Side chains at the interface of a minibinder and a phage connector protein

The surface covered by this binder was a helical face of the phage gp6-like head-tail connector protein, where aromatic and aliphatic side chains lay among arginines, lysines and aspartates. The binder, a 72-residue minibinder, met it mainly with its first and third helices.

Target sequence: MLYEYEEMQFTDELLGKEVLPQHVERAEKALYAFAKRLGVLEGDIVRSYLVDELVQLYIYRFVCVDKAYALPGAYTRDGSTDDFYSKKLQYIDERITMCEKQITPEELTGDPTKYARYRTVEIFRG

Starting binder sequence: QEKLSNKEVVQALFDIYDELVELDDEDPKDIEIARQLKEKAIDVMNRLEGPPDIVIAYIYKFVMEQIDIFEQ

Co-folded model of the target and the binder:
Amino acid sequence: MLYEYEEMQFTDELLGKEVLPQHVERAEKALYAFAKRLGVLEGDIVRSYLVDELVQLYIYRFVCVDKAYALPGAYTRDGSTDDFYSKKLQYIDERITMCEKQITPEELTGDPTKYARYRTVEIFRG
Amino acid sequence: QEKLSNKEVVQALFDIYDELVELDDEDPKDIEIARQLKEKAIDVMNRLEGPPDIVIAYIYKFVMEQIDIFEQ
């Protein structure tokens, strides 16, 4: 695994206190799914500043989902905790969208030749 | 059709998500499993008593993003 819960520093002051190992595990799998959508194998992923930022956001997205239902009861929809995490989730998802648009296969792998070999062949033919 | 609480829907969608991330999108058997999981996710959403809240909408989005890998 690229991200170890015990070694991570969580950059969000409020949500970072709520992070559990399962959030980190799910976030890394979300990274693998994102990489696969770009044609990048999970074994080829290397850490970088942008990739680390994306994983932080995935972690906080899963925290927000878990915490939205942390107070089971008749009126958790009164909304103080649920409303806070629902609004935070929306903001985080917007940031994820922007961050994902900046990350290319070259950013994921740290190796433009690995990606370029497949793409250069296709471009050369066309 | 028996309805599910929001918490039950969230759990069911996460279970589907966790299963999807283990599948191989190049294996025909797993492509079919992903199709079945898509139908299951849709059924889970139909068991809500009202419209999905934003949290359920995001978990459903996570599930559908994984499904998209198998439909490419």

All structures and effects described here came from computation, not from experiment. Each trial made one or more replacements in the template, meaning the best design up to that point, and was compared with it.

Once I42E was introduced in the first trial, the binder was predicted to be neither tighter nor weaker. Position 42 lay on the binder's second helix, and neither isoleucine nor glutamate made a lasting contact with the target, which probably explained why a new charge was tolerated. The starting design remained the template.

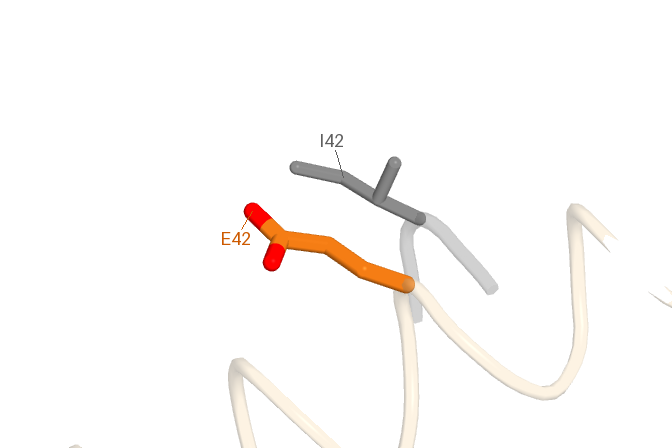
I42E, with no target residue near enough to draw; close-ups show the old side chain in gray, the new one in orange and target residues in blue. Only one of the repeated predictions is pictured each time, with dashes for its possible hydrogen bonds; the text follows the consensus of the predictions, so the two can differ.

In silico, the D25M variant's affinity was on par with the template's. Asp25, in a binder loop, had rested against the target's Lys36 and formed a salt bridge with it, whereas methionine only grazed that lysine. The ion pair apparently contributed little in this design, and the replacement was not kept.

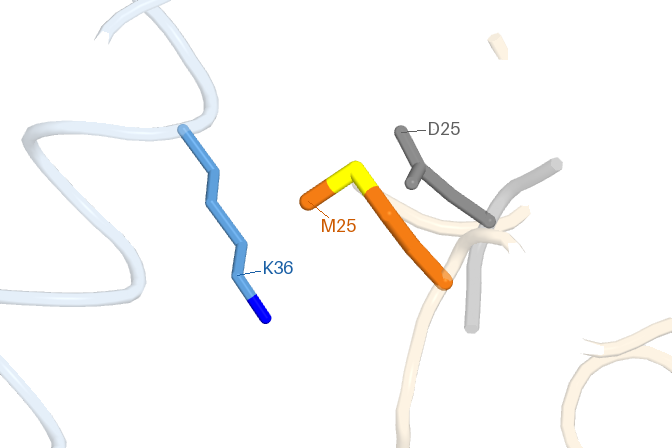
D25M beside the target's Lys36.

The third trial assessed V21A, and the binder outperformed the template by a wide predicted margin. Valine on the first helix had leaned on the target's Lys29; alanine kept that contact and added a backbone hydrogen bond to it. Elsewhere, the binder's Tyr17 and Gln66 gained hydrogen bonds to the target backbone at Ala30 and Lys29, respectively, and its Tyr58 gained one to the target's Asp93. The smaller side chain plausibly let the helices settle closer together. This variant became the template.

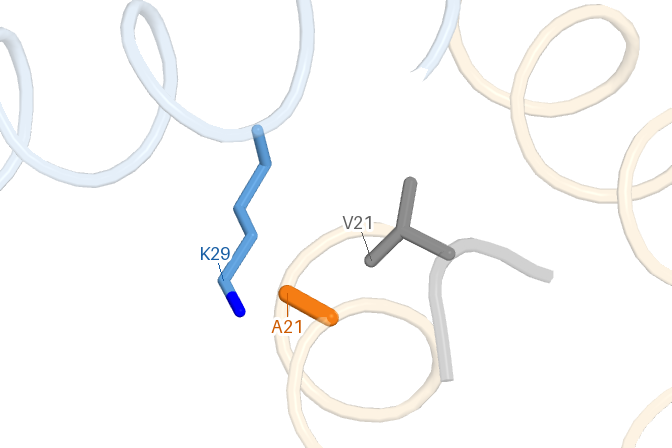
V21A beside the target's Lys29.

The thing to know about I56A is that it weakened the modelled interaction. Ile56, on the binder's third helix, had lain against the target's Tyr69, and alanine lost that contact. The hydrogen bond from the binder's Tyr17 to the target's Ala30 also disappeared. Reduced nonpolar cover for the target's ring may have mattered in this template, which was retained.

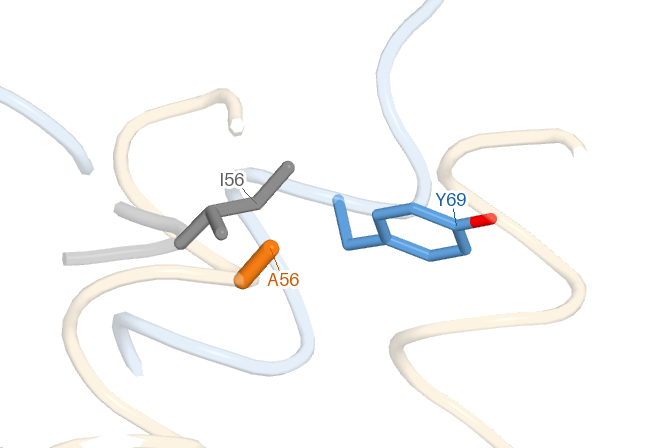
I56A with the target's Tyr69.

Let's talk about F14L. It helped predicted binding. On the first helix, phenylalanine had touched the target's Arg26, Phe62 and Val65, and leucine gave up Val65. The binder's Val55 now reached the target's Leu89, and its Tyr58 traded the hydrogen bond to Asp93 for packing against Gln90. The binder's Lys61 also no longer sat close to the like-charged target Arg61. A less bulky side chain may have let the third helix seat better. F14L joined V21A in the template.

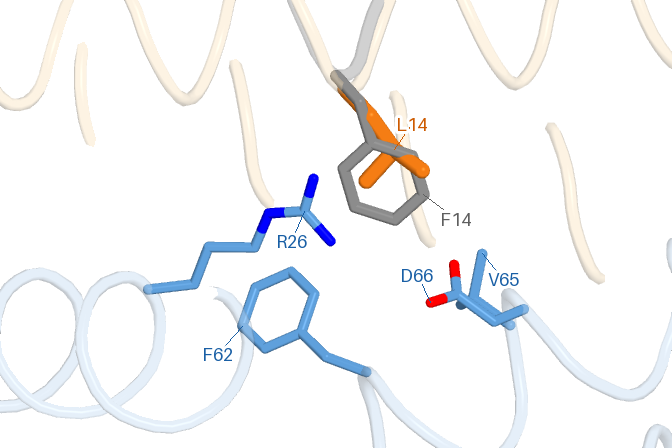
F14L among the target's Arg26, Phe62, Val65 and Asp66.

For computed binding to the target, V55L was very harmful. Val55, on the binder's third helix, had nestled among the target's Val65, Ala68, Tyr69, Thr81, Ser86 and Leu89. Leucine lost Thr81, Ser86 and Leu89, and the binder's Leu14 came away from the target's Arg26. Both side chains are hydrophobic, so the likely problem was shape, with leucine too long for this recess.

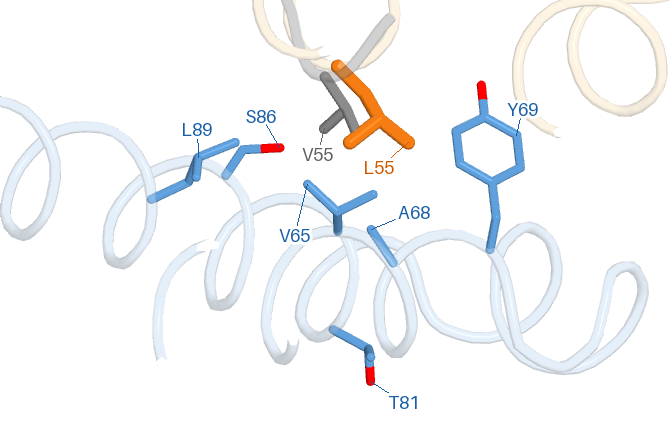
V55L among the target's Val65, Ala68, Tyr69, Thr81, Ser86 and Leu89.

Once F62L was introduced, the design became a weaker binder in the model. At this third-helix position, leucine touched the target's Arg61 and Phe62, as phenylalanine had. Some contacts appeared elsewhere, but the binder's Tyr17 lost its hydrogen bonds to the target backbone at Arg26 and Ala30, and its Ala21 lost the bond to Lys29. The larger ring may have helped to hold the first helix in position.

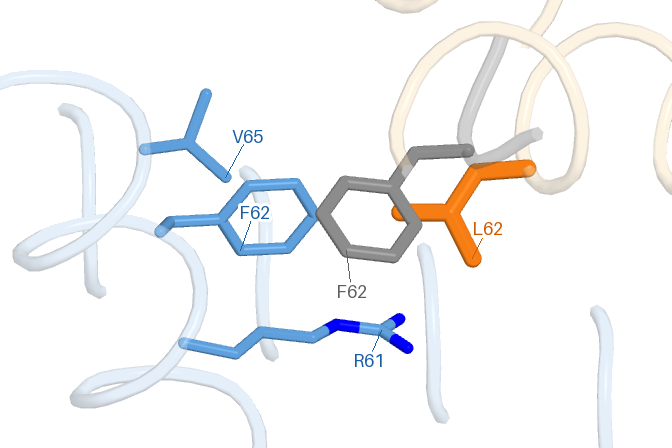
F62L facing the target's Arg61, Phe62 and Val65.

In silico, the A21E/Q66H variant's affinity declined steeply relative to the template. Glutamate still touched the target's Lys29 but lacked alanine's backbone hydrogen bond. Histidine, on the third helix, lost glutamine's bond to the same residue and only brushed it and the target's Ala33. A close approach seemed to matter more than offering the lysine an opposite charge, although neither replacement could be blamed alone.

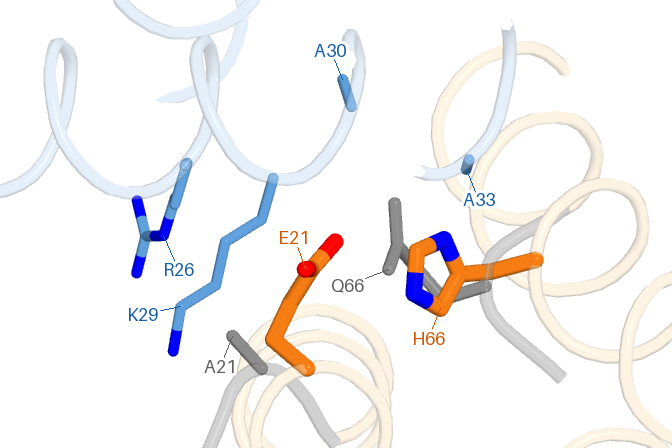
A21E/Q66H with the target's Arg26, Lys29, Ala30 and Ala33.

When D25E was assessed, the binder underperformed the template in the prediction. Glutamate preserved the loop's salt bridge to the target's Lys36 and added packing against it, while the binder's Lys7 reached the target's Tyr69. These contacts did not explain the decline, and aspartate stayed.

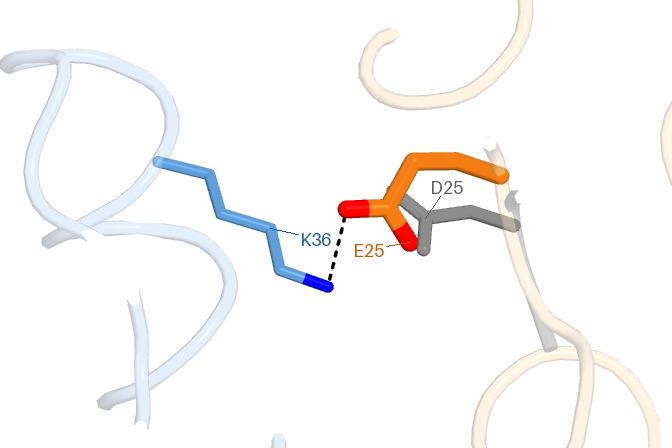
D25E beside the target's Lys36.

The point to note about K61H is that it weakened the predicted interaction. Lysine on the third helix had formed a salt bridge with the target's Asp93; histidine, shorter and mostly neutral, found no stable partner. The binder's Val55 and Tyr58 also lost packing against the target's Leu89 and Gln90, respectively. Gains elsewhere, including a salt bridge from the binder's Glu65 to the target's Arg37, apparently did not compensate.

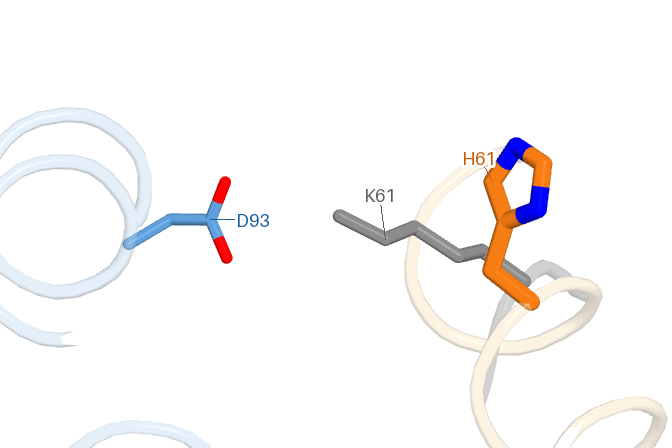
K61H with the target's Asp93.

Let's turn to D53N. It hurt modelled binding. Asp53, in the loop leading into the binder's third helix, had hydrogen-bonded to the target's Tyr69, whereas asparagine held no persistent contact. The two are similar in size, but a carboxylate is generally the stronger acceptor for a tyrosine hydroxyl, which may have accounted for the difference.

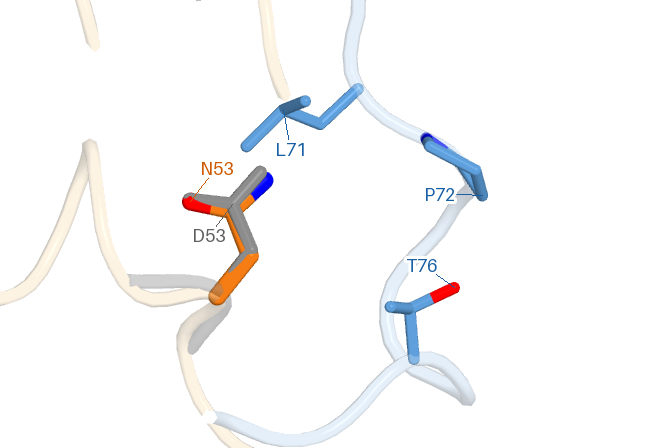
D53N, with the old binder laid onto the new pose, near the target's Leu71, Pro72 and Thr76.

For predicted binding, D53T was harmful. Threonine did keep a hydrogen bond to the target's Tyr69, and contacts were added elsewhere, including a bond from the binder's Tyr58 to the target's Asp93. The contacts alone therefore gave no explanation. Together with the asparagine result, this suggested that aspartate's charge or geometry mattered beyond the mere presence of a bond.

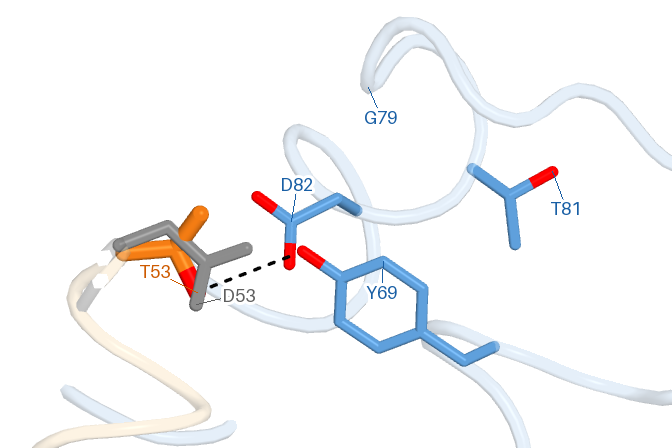
D53T with the target's Tyr69, Gly79, Thr81 and Asp82.

Once L14Y was introduced, the binder was expected to bind much more weakly. Tyrosine kept leucine's contacts with the target's Arg26 and Phe62, reached Val65 and hydrogen-bonded to Asp66. However, the third-helix packing gained with F14L vanished, and the binder's Lys61 again lay near the target's Arg61. Both aromatic residues thus ranked below leucine, suggesting that bulk here bought local contacts at the expense of the overall fit.

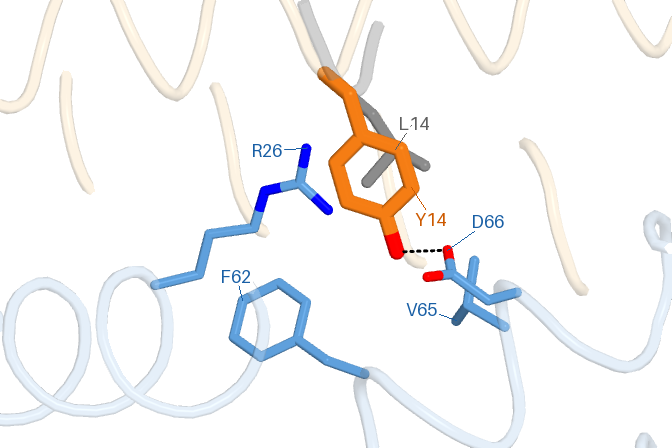
L14Y among the target's Arg26, Phe62, Val65 and Asp66.

In silico, the Y17V/A21D variant's affinity fell far below the template's. Valine still touched the target's Arg26 but lost tyrosine's packing against Phe62 and its hydrogen bonds to the target backbone. Aspartate lost alanine's hold on the target's Lys29 and sat near the target's Glu25, a like charge. The binder's Leu14 and Asp25 lost their contacts too. Either replacement, or both, could have loosened the first helix.

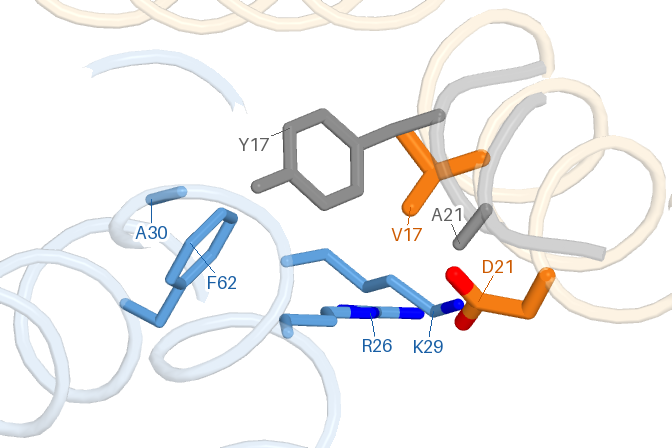
Y17V/A21D with the target's Arg26, Lys29, Ala30 and Phe62.

V55F/Y58L was assessed next, and the binder badly underperformed the template in the model. Phenylalanine lost valine's contacts with the target's Val65, Tyr69 and Ser86 and reached Tyr75, while leucine kept tyrosine's packing against the target's Leu89, Gln90 and Asp93. The binder's Leu14 left the target's Arg26 and Phe62 for Tyr69, suggesting a shifted pose. Crowding at position 55 would agree with V55L, but this trial did not separate the two replacements.

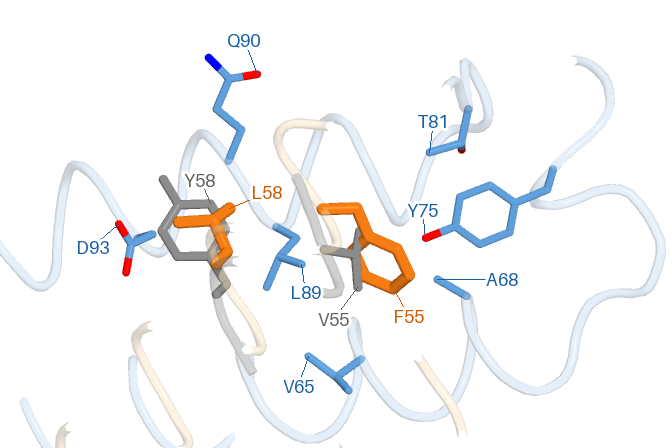
V55F/Y58L among the target's Val65, Ala68, Tyr75, Thr81, Leu89, Gln90 and Asp93.

The thing to know about N6Q/Y17F is that it greatly weakened the computed interaction. Glutamine, early in the first helix, touched the target's Tyr69 as asparagine had. Phenylalanine preserved the packing against the target's Arg26 and Phe62 but, lacking a hydroxyl, could not bond to the backbone at Arg26 and Ala30. The binder's Gln66 also lost its hydrogen bond, and its Glu22 neared the target's Glu25. The missing hydroxyl was a plausible cause, though it was not tested alone.

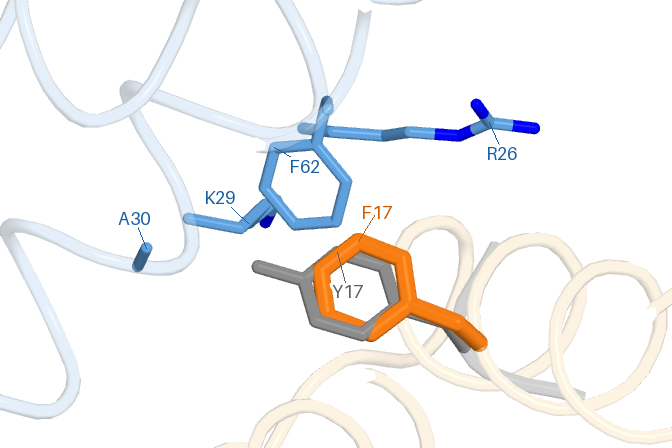
Y17F with the target's Arg26, Lys29, Ala30 and Phe62.

Let's consider I69D. It hurt predicted binding severely. Isoleucine, late in the third helix, had rested on the target's Ala33 and Lys36, whereas aspartate only skimmed Ala33 and Arg37. The binder's Ile59 and Gln66 also lost interactions. Despite its positive charges, this patch seemed to prefer a nonpolar partner for its alanine methyl group and the hydrocarbon stem of its lysine. The template still carried only V21A/F14L.

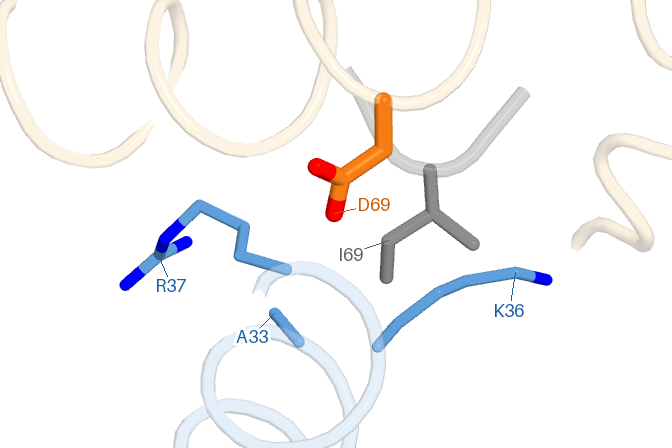
I69D with the target's Ala33, Lys36 and Arg37.

For modelled binding, I56A/E71L was beneficial. Alanine only grazed the target's Tyr69, where isoleucine had packed, and neither residue at position 71 of the third helix engaged the target steadily. The binder's Lys7 and Asp53 now leaned on Tyr69, and its Tyr58 bonded to the target's Arg61 while leaving Gln90. The binder's Lys61 salt bridge and Gln66 hydrogen bond were lost. I56A alone had fared worse on an earlier template, and E71L was never tried alone, so the source of the gain remained uncertain. Both were kept.

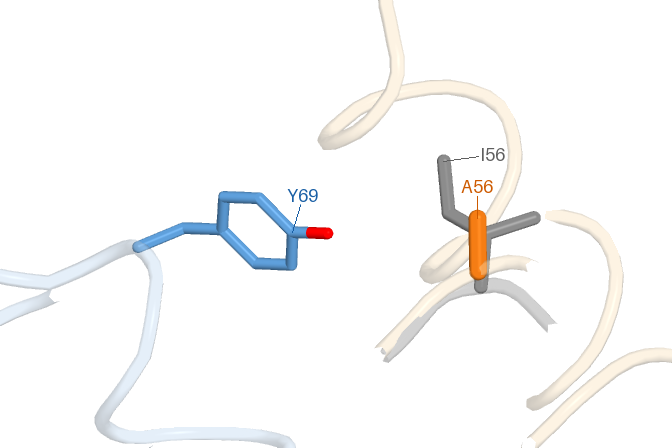
I56A with the target's Tyr69.

The best design overall was therefore F14L/V21A/I56A/E71L, which ranked far above the start and had a confidently predicted interface.

Final binder sequence: QEKLSNKEVVQALLDIYDELAELDDEDPKDIEIARQLKEKAIDVMNRLEGPPDIVAAYIYKFVMEQIDIFLQ

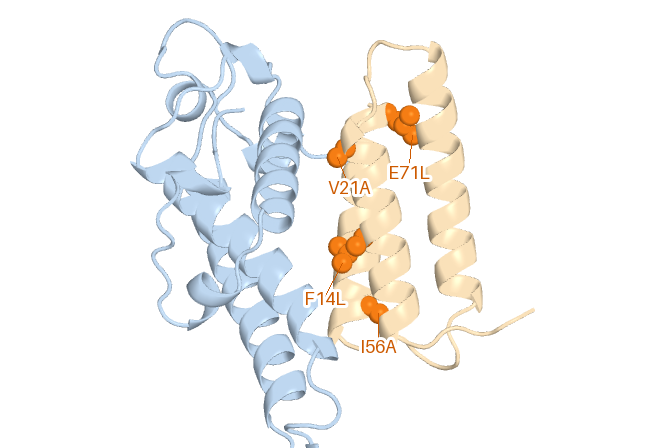
The whole final complex, with the target in pale blue, the binder in pale orange and side chains that differ from the start as orange spheres.

On the binder's first helix, the predictions favored a close fit: a small alanine at 21 against the target's Lys29, leucine rather than an aromatic ring at 14 against Arg26 and Phe62, and tyrosine at 17 bonding to the target backbone, although that tyrosine was only changed alongside other residues. Further along the binder, they favored aspartate at 53 for the target's Tyr69, a compact valine at 55 between the target's Val65 and Leu89, phenylalanine at 62 against the target's Arg61 and Phe62, and a nonpolar isoleucine at 69 over Ala33 and Lys36. Lysine was preferred to histidine at binder position 61, and aspartate to glutamate at 25.

The predictions argued against extra bulk at binder positions 14, 21 and 55, neutral substitutes at 53, and an acid at 69. Acids at 21 appeared only in paired replacements, both of which fared very poorly. Even beside this target's lysines and arginines, the favored designs relied on snug packing and hydrogen bonds to the backbone more than on added negative charge.